Researcher: The target is a C-type lectin domain-containing protein from Mytilus.

Target sequence: MYKIFLVLSILTTVAEARCHTDWVVWRNTCFLFSTVQETWINAELHCRALHAALLEISDAETNTFVKDHLKSRDGVTNTVYFIGATDIAKEGDWEWNGSKTLLDFTDWGSGQPDHLNHTENCLALQGHTGGFQWHDYPCQGRHRFICAAER

Starting minibinder: GFSKWFYDRLNNYFDFVIDLSKKSSPSTQKEVEKLINKAIKLLGEGEVEKSIKELIKALLYLIENPKNEEDREFYRRVLSVIIEVILEEV

Predicted starting complex, target first:
């Protein structure tokens, strides 16, 4: 009986998924930091076609990892990355698209969101001023994006 | 009716599929552009269901005429996601 539990434990351990090639691993999450640019809608489609979703950031530790990773790749640049929140359903009510939950943890840049309602309803990380803090951006702009998948 | 956000999704998907076709042979790209242009016209005329059918035809054409199996599998997943989005709206 105990040999069966040991074998099942080993099989469970071996069955843990690996990330795709060129994805970054952090804790139990695989991240794709895209080099291609898409509108927010097409970034969502792209991530989902890779069995992932646009990144949702629910805590400071994940936020710090993502920002530090972007700084190490891009340095202090004007690079912009879409992540997985919008306020399209109700202006001012930012929601993570995949989980359908309202934002709790946030890292808005100074003066953000600036409420240009019909043109800036999508969430992005902005490298401008070296921060990769959160800004509202027009959903129809083409930017890089971040996909995430659980291992 | 369909929401403004759903119309925005369809218009974005038209552009996405055209961009995918640019990796294909010239003849495949031309056929996909023809189908997508028809989808755009139908959407502008309010024929949403017919527009979606043309979008799906364009993706099926890409799936049948990929440069390699990796592209075929990606196109299949794109089609699957788009179908899910449409079903959620109706």
């Amino acid at each position: 009986m105990y040999k069966i539990f040991l074998v099942l434990s080993i099989l469970t351990t071996v069955a843990e998924a690996r990330c795709h090639t060129d994805w970054v691993v952090w804790r139990n999450t695989c991240f794709l930091f895209s080099t291609v640019q898409e509108t927010w809608i097409n970034a969502e489609l792209h991530c989902r076609a890779l069995h992932a979703a646009l990144l949702e950031i629910s805590d400071a530790e994940t936020n710090t990892f993502v920002k530090d990773h972007l700084k190490s790749r891009d340095g202090v640049t004007n690079t912009v990355y879409f992540i997985g929140a919008t306020d399209i359903a109700k202006e001012g009510d930012w929601e993570w698209n995949g989980s359908k939950t309202l934002l709790d943890f946030t890292d808005w840049g100074s003066g953000q969101p600036d409420h240009l309602n019909h043109t800036e309803n999508c969430l992005a990380l902005q490298g401008h001023t070296g921060g990769f803090q959160w800004h509202d951006y027009p959903c129809q702009g083409r930017h890089r994006f971040i996909c995430a998948a659980e291992r | 009716g369909f929401s403004k956000w759903f119309y925005d999704r369809l218009n974005n998907y038209f552009d996405f599929v055209i961009d995918l076709s640019k990796k294909s042979s010239p003849s495949t790209q031309k056929e996909v552009e023809k189908l997508i242009n028809k989808a755009i016209k139908l959407l502008g005329e309010g024929e949403v269901e017919k527009s979606i059918k043309e979008l799906i035809k364009a993706l099926l054409y890409l799936i049948e005429n990929p440069k390699n199996e990796e592209d075929r599998e990606f196109y299949r997943r794109v089609l699957s996601v788009i179908i899910e989005v449409i079903l959620e709206e109706v």

Modeller: All structures and outcomes here are computed predictions, with no experimental measurement behind them.

Researcher: What does R77N+E88D do to the binder?

Modeller: Computed binding goes up, and this mutant becomes the working design. Arg77, on binder helix 4, rests against the target's Ala49 and His51. The shorter Asn77 stays against Ala49 while its amide hydrogen-bonds to that residue's backbone and to His51. Binder Glu88 only grazes target Arg48, and Asp88 makes no lasting contact. The new hydrogen bonds are a plausible source of the gain, though the two replacements are not separated.

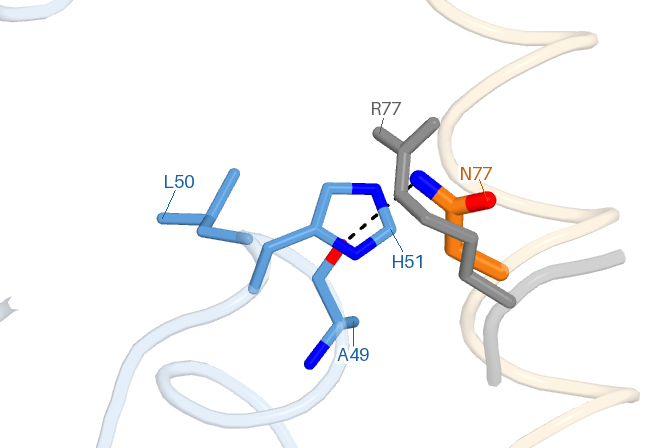
R77N, with the old side chain gray, the new one orange, and target Ala49, Leu50 and His51 blue. In every panel, a dashed line is a polar contact in that particular model; the text follows the consensus of the predictions, so the two can differ.

Researcher: What about Y13V+V78W+V85Q?

Modeller: Computed binding drops sharply, and the mutant cannot be placed reliably. Tyr13 on binder helix 1 covers target Ile41 and Leu45. From helix 4, Val78 meets that same leucine and Val85 brushes target Arg48. Valine may be too small to stand in for the ring, and tryptophan too bulky for position 78.

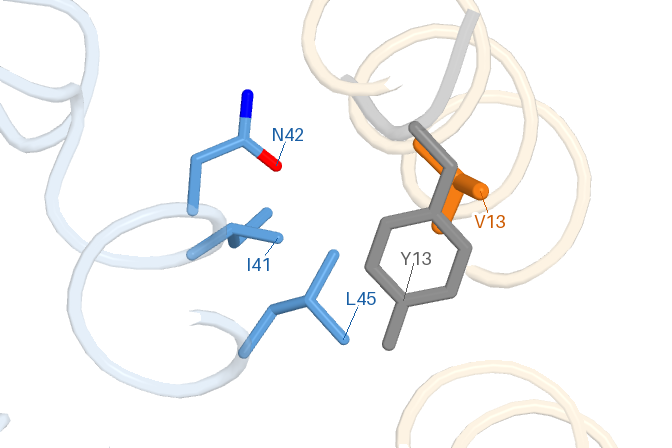
Y13V overlaid on the working design's pose, with target Ile41, Asn42 and Leu45.

Researcher: And D8E+F16E, both on helix 1?

Modeller: They send computed binding far down. Binder Phe16 lies against target Glu38, Asn42, Leu45 and His46. Glu16 still touches Asn42 and Leu45 and hydrogen-bonds to His46, but brings a negative charge close to Glu38. Binder position 8 trades a glancing contact with target Ile41 for a hydrogen bond to Gln140. Repulsion and the loss of the ring probably outweigh the new bonds.

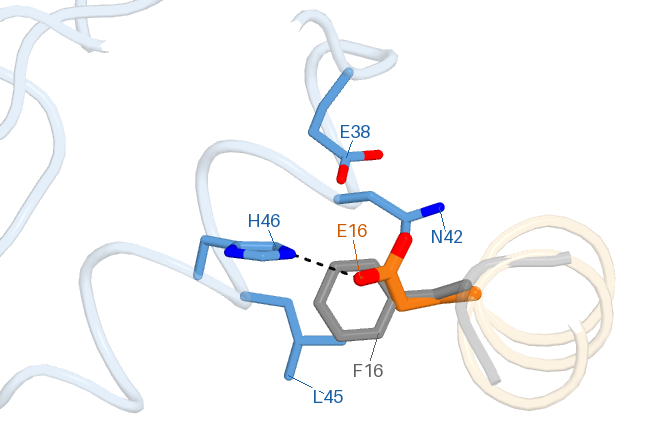
F16E with target Glu38, Asn42, Leu45 and His46.

Researcher: How does V78E+E84W fare?

Modeller: Computed binding falls steeply, with no dependable pose. Glu78 would put a charge where the binder's valine meets target Leu45, and tryptophan cannot keep the salt bridge from Glu84, also on helix 4, to target Arg48. Either could be costly.

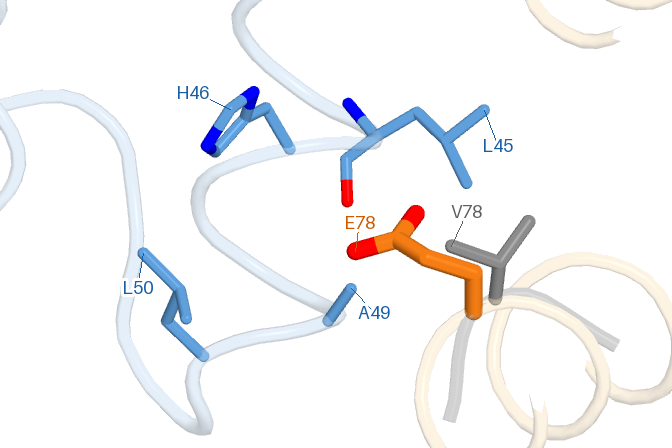
V78E overlaid on the working design's pose, with target Leu45, His46, Ala49 and Leu50.

Researcher: What happens with Y13F+F74M+N77V?

Modeller: There is a large fall in computed binding, and the docking becomes uncertain. Binder position 13 loses only a hydroxyl, but helix 4 gives up both the Phe74 ring, which sits on target His46, Ala49 and Leu50, and the hydrogen-bonding amide of Asn77. Together these may loosen the hold around Ala49.

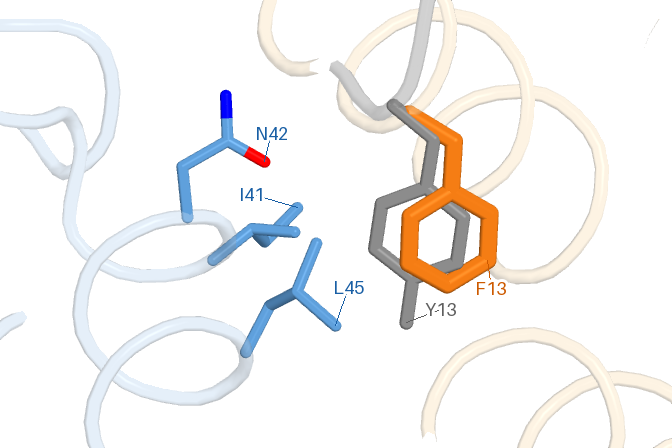
Y13F overlaid on the working design's pose, with target Ile41, Asn42 and Leu45.

Researcher: And Y13F+D15N+D19E?

Modeller: Computed binding goes far down, leaving no trustworthy pose. On binder helix 1, Asp15 skims target Arg142, while Asp19 forms a salt bridge with it, close to target Glu38. The contacts do not explain so large a loss from such mild replacements. Y13F recurs here, but never appears alone.

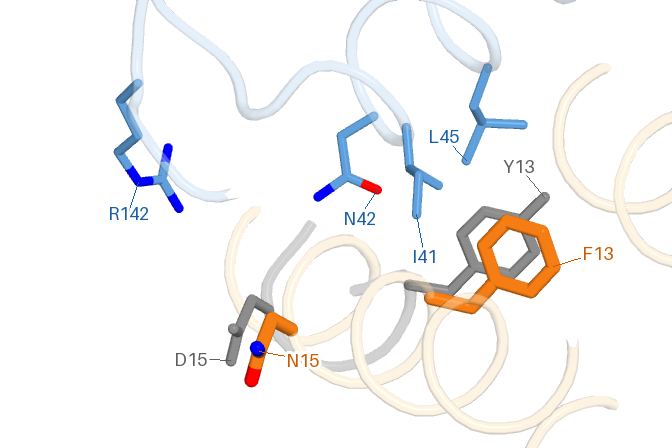
Y13F+D15N with target Ile41, Asn42, Leu45 and Arg142.

Researcher: What does N77D+V78T+V81A give?

Modeller: Much lower computed binding, without a clear placement. Binder Val78 and Val81 both touch target Leu45, and Val81 also meets Arg48. Threonine adds polarity and alanine removes bulk, which likely weakens that nonpolar packing. Asp77 also lacks asparagine's side-chain hydrogen-bond donor.

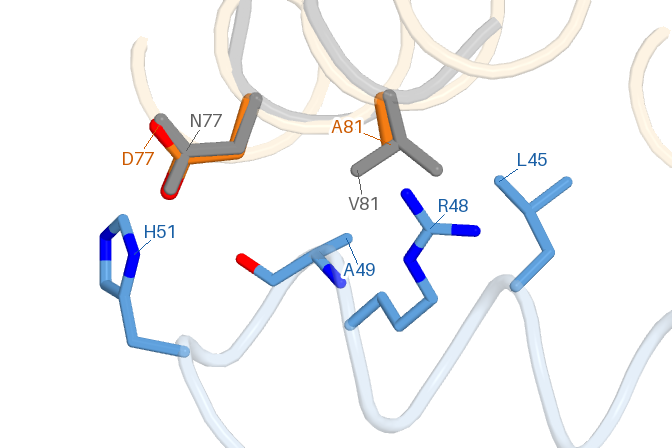
N77D+V81A overlaid on the working design's pose, with target Leu45, Arg48, Ala49 and His51.

Researcher: How about F16N+I82L?

Modeller: Computed binding plunges, and the mutant's position is unresolved. Binder Phe16 and Ile82 reach target Leu45 from helices 1 and 4. A small, polar asparagine probably cannot cover what the ring does, although leucine's different branching at 82 may matter too.

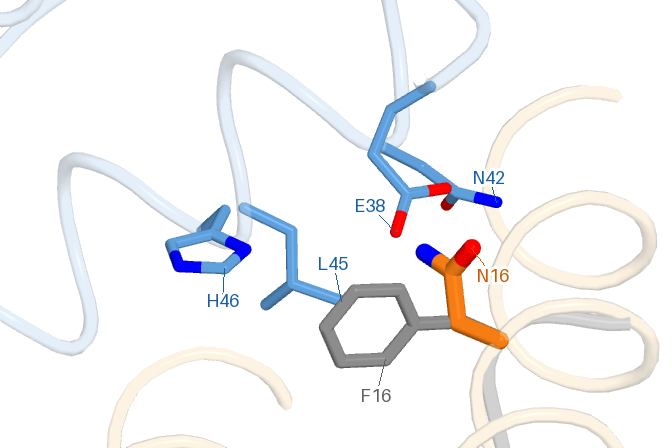
F16N overlaid on the working design's pose, with target Glu38, Asn42, Leu45 and His46.

Researcher: And N77H+V81D?

Modeller: This pair lowers computed binding greatly and yields no reliable complex. Binder Asp81 might seem a partner for target Arg48, but it would also sit against Leu45, where shielding a charge from water is unfavorable. His77 may not reproduce asparagine's hydrogen-bond geometry.

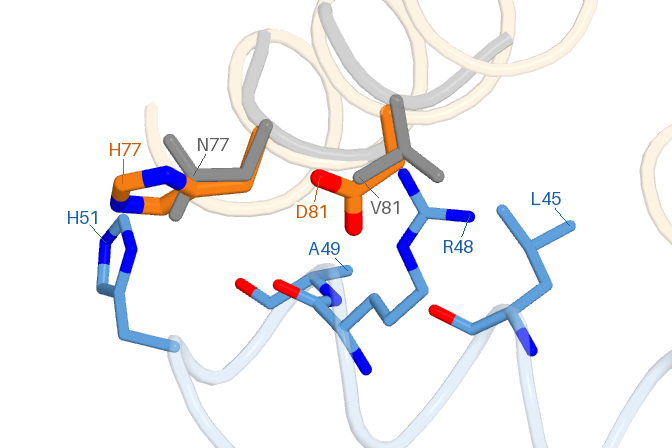
N77H+V81D overlaid on the working design's pose, with target Leu45, Arg48, Ala49 and His51.

Researcher: What comes of N12K+N77Y?

Modeller: Computed binding is down by a wide margin, with the pose in doubt. Asn12 on binder helix 1 hydrogen-bonds to target Thr39, touches Ile41 and makes a backbone hydrogen bond with Asn42. Both replacements exchange a compact, hydrogen-bonded asparagine for something larger that may not fit.

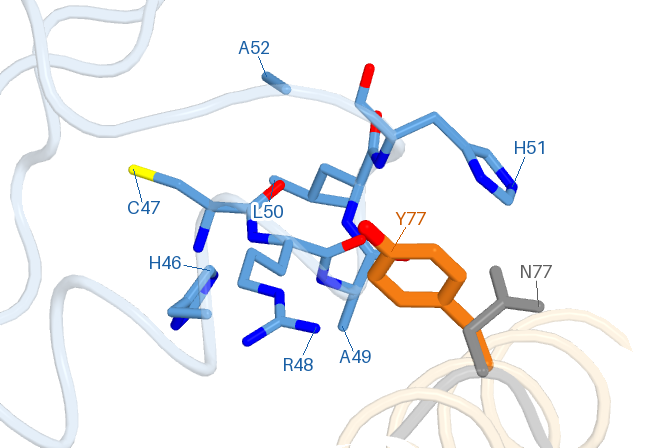
N77Y overlaid on the working design's pose, with target His46 through Ala52.

Researcher: What about R9Q+K53E+V90L?

Modeller: Computed binding rises, and all three replacements join the working design. Arg9 on binder helix 1 leans on target Ile41 and forms a salt bridge with Glu44; Gln9 keeps only the Ile41 contact. Binder positions 53, on helix 3, and 90, in a loop, have no persistent target contact before or after. The binder becomes more negative overall, but the contacts do not account for the gain.

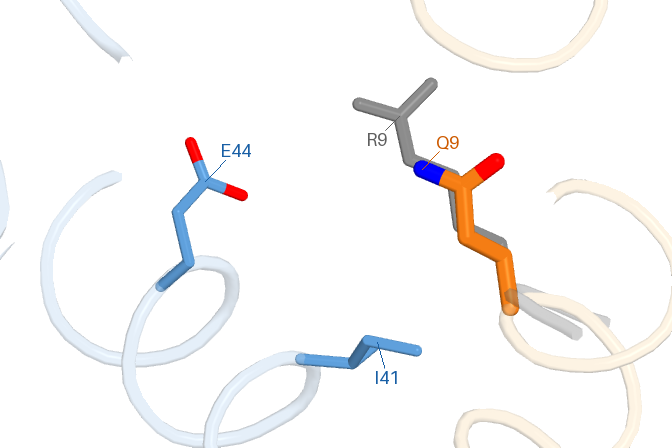
R9Q with target Ile41 and Glu44.

Researcher: How does F16H+V81D compare with that design?

Modeller: Computed binding goes down heavily. The binder adopts a different pose, in which neither His16 nor Asp81 steadily touches the target. Both original side chains meet target Leu45, so making them polar probably undermines that patch from both helices.

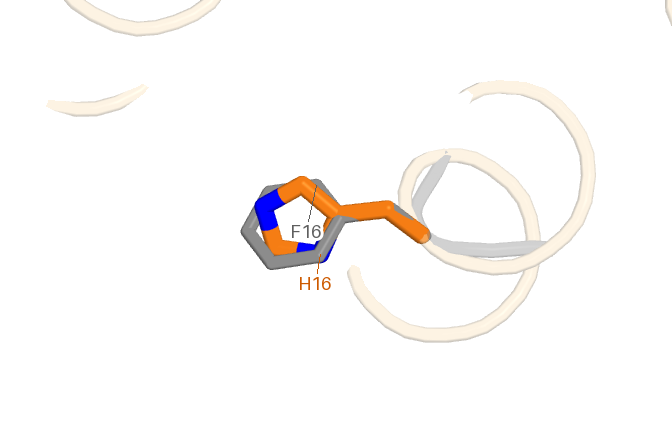
F16H, with the earlier binder overlaid on the new pose and no target residue near enough to draw.

Researcher: And Q9L+F74H+E84D?

Modeller: The result is a steep drop in computed binding. The binder docks differently: Leu9 and His74 have no stable contacts, and Asp84 pairs with target Lys100 instead of Arg48. A more polar ring at 74 and a shorter acid at 84 may suit the original site poorly.

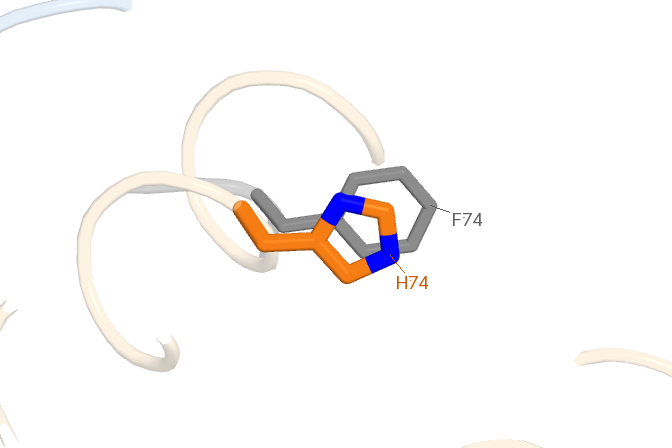
F74H, with the earlier binder overlaid on the new pose and no target residue near enough to draw.

Researcher: What does D8E+Y13R+F16M do?

Modeller: It cuts computed binding severely, and no convincing pose emerges. Binder Asp8 is peripheral, but Tyr13 and Phe16 supply broad rings against target Leu45 and its neighbors. Charged arginine and flexible methionine are probably poor substitutes.

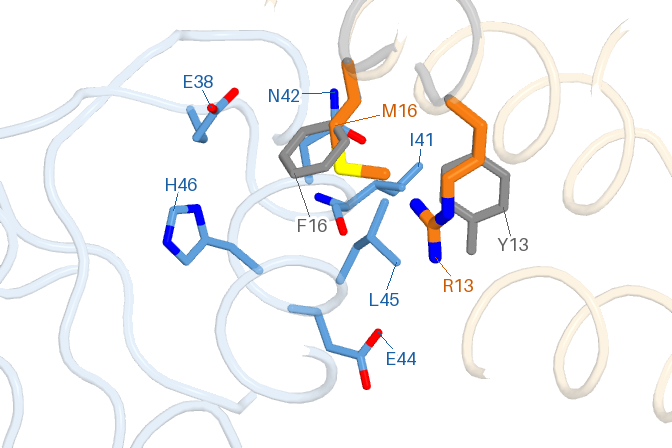
Y13R+F16M overlaid on the working design's pose, with target Glu38, Ile41, Asn42, Glu44, Leu45 and His46.

Researcher: And Y13R+F16I+E84Q?

Modeller: Computed binding sinks a long way. In the altered pose, binder Arg13 and Ile16 hold no steady contact, and Gln84 merely brushes target Asn97 and Lys100. Both rings and the salt bridge to target Arg48 disappear together, so their shares of the loss are unknown.

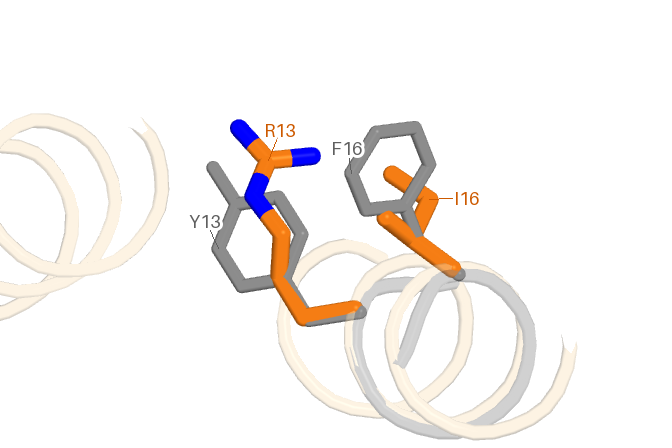
Y13R+F16I, with the earlier binder overlaid on the new pose and no target residue near enough to draw.

Researcher: What happens with Q9R+Y13I+V78A?

Modeller: Computed binding declines sharply. The restored binder Arg9 still touches target Ile41, but Ile13 and Ala78 leave Leu45 and only graze target Asn42 and Ala49, respectively. The pose shifts, and Trp5 on binder helix 1 loses its seat on target Trp40, Ile41 and Ile88. Shrinking central side chains seems to disturb packing farther away.

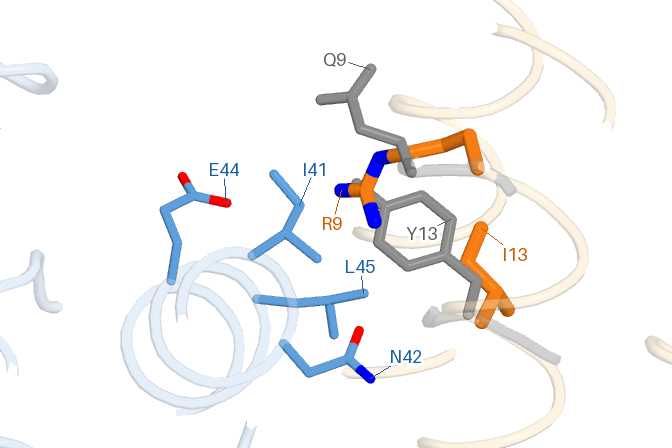
Q9R+Y13I with target Ile41, Asn42, Glu44 and Leu45.

Researcher: How about N12T+F74V+V81D?

Modeller: Computed binding is far lower, with no settled placement. Binder Thr12 may not reach target Thr39 as asparagine does, Val74 offers less surface to target Ala49 and Leu50, and Asp81 again brings charge toward target Leu45. Every mutant carrying V81D falls steeply, though none isolates it.

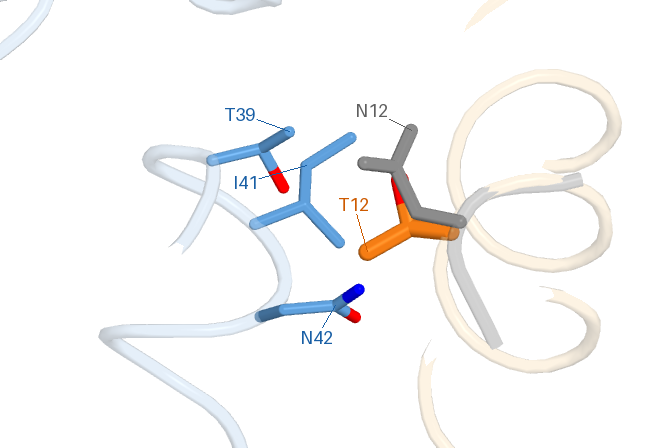
N12T overlaid on the working design's pose, with target Thr39, Ile41 and Asn42.

Researcher: Which design is best overall?

Modeller: The one carrying R9Q+K53E+R77N+E88D+V90L. Its computed binding is far above the start's, and its interface is predicted with confidence.

Its sequence is: GFSKWFYDQLNNYFDFVIDLSKKSSPSTQKEVEKLINKAIKLLGEGEVEKSIEELIKALLYLIENPKNEEDREFYRNVLSVIIEVILDEL

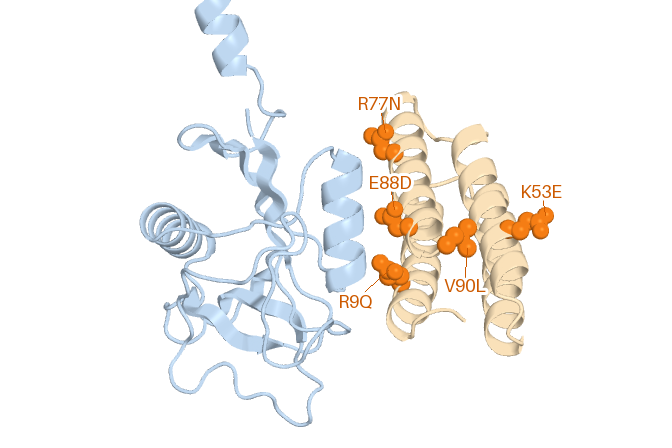
The final complex, with the target pale blue, the binder pale orange, and side chains that differ from the start as orange spheres.

Researcher: So what does this target want from a binder?

Modeller: The predictions favor nonpolar cover for the target helix bearing Ile41, Leu45 and Ala49. The binder supplies it with aromatic Trp5, Tyr13, Phe16 and Phe74 and branched Val78, Val81 and Ile82. Around that core, they favor compact amides at binder positions 12 and 77, hydrogen-bonding to target Thr39 and to Ala49 and His51, respectively, and acids at binder positions 19 and 84, facing target Arg142 and Arg48. Glutamine serves at binder position 9 without a salt bridge.

Because the replacements come in groups, the cautions are inferences. The predictions argue against polar or charged substitutes beside target Leu45, a new acid at binder position 16 near target Glu38, removing the central rings, resizing the binder's valines at 78 and 81, and exchanging its asparagines at 12 and 77.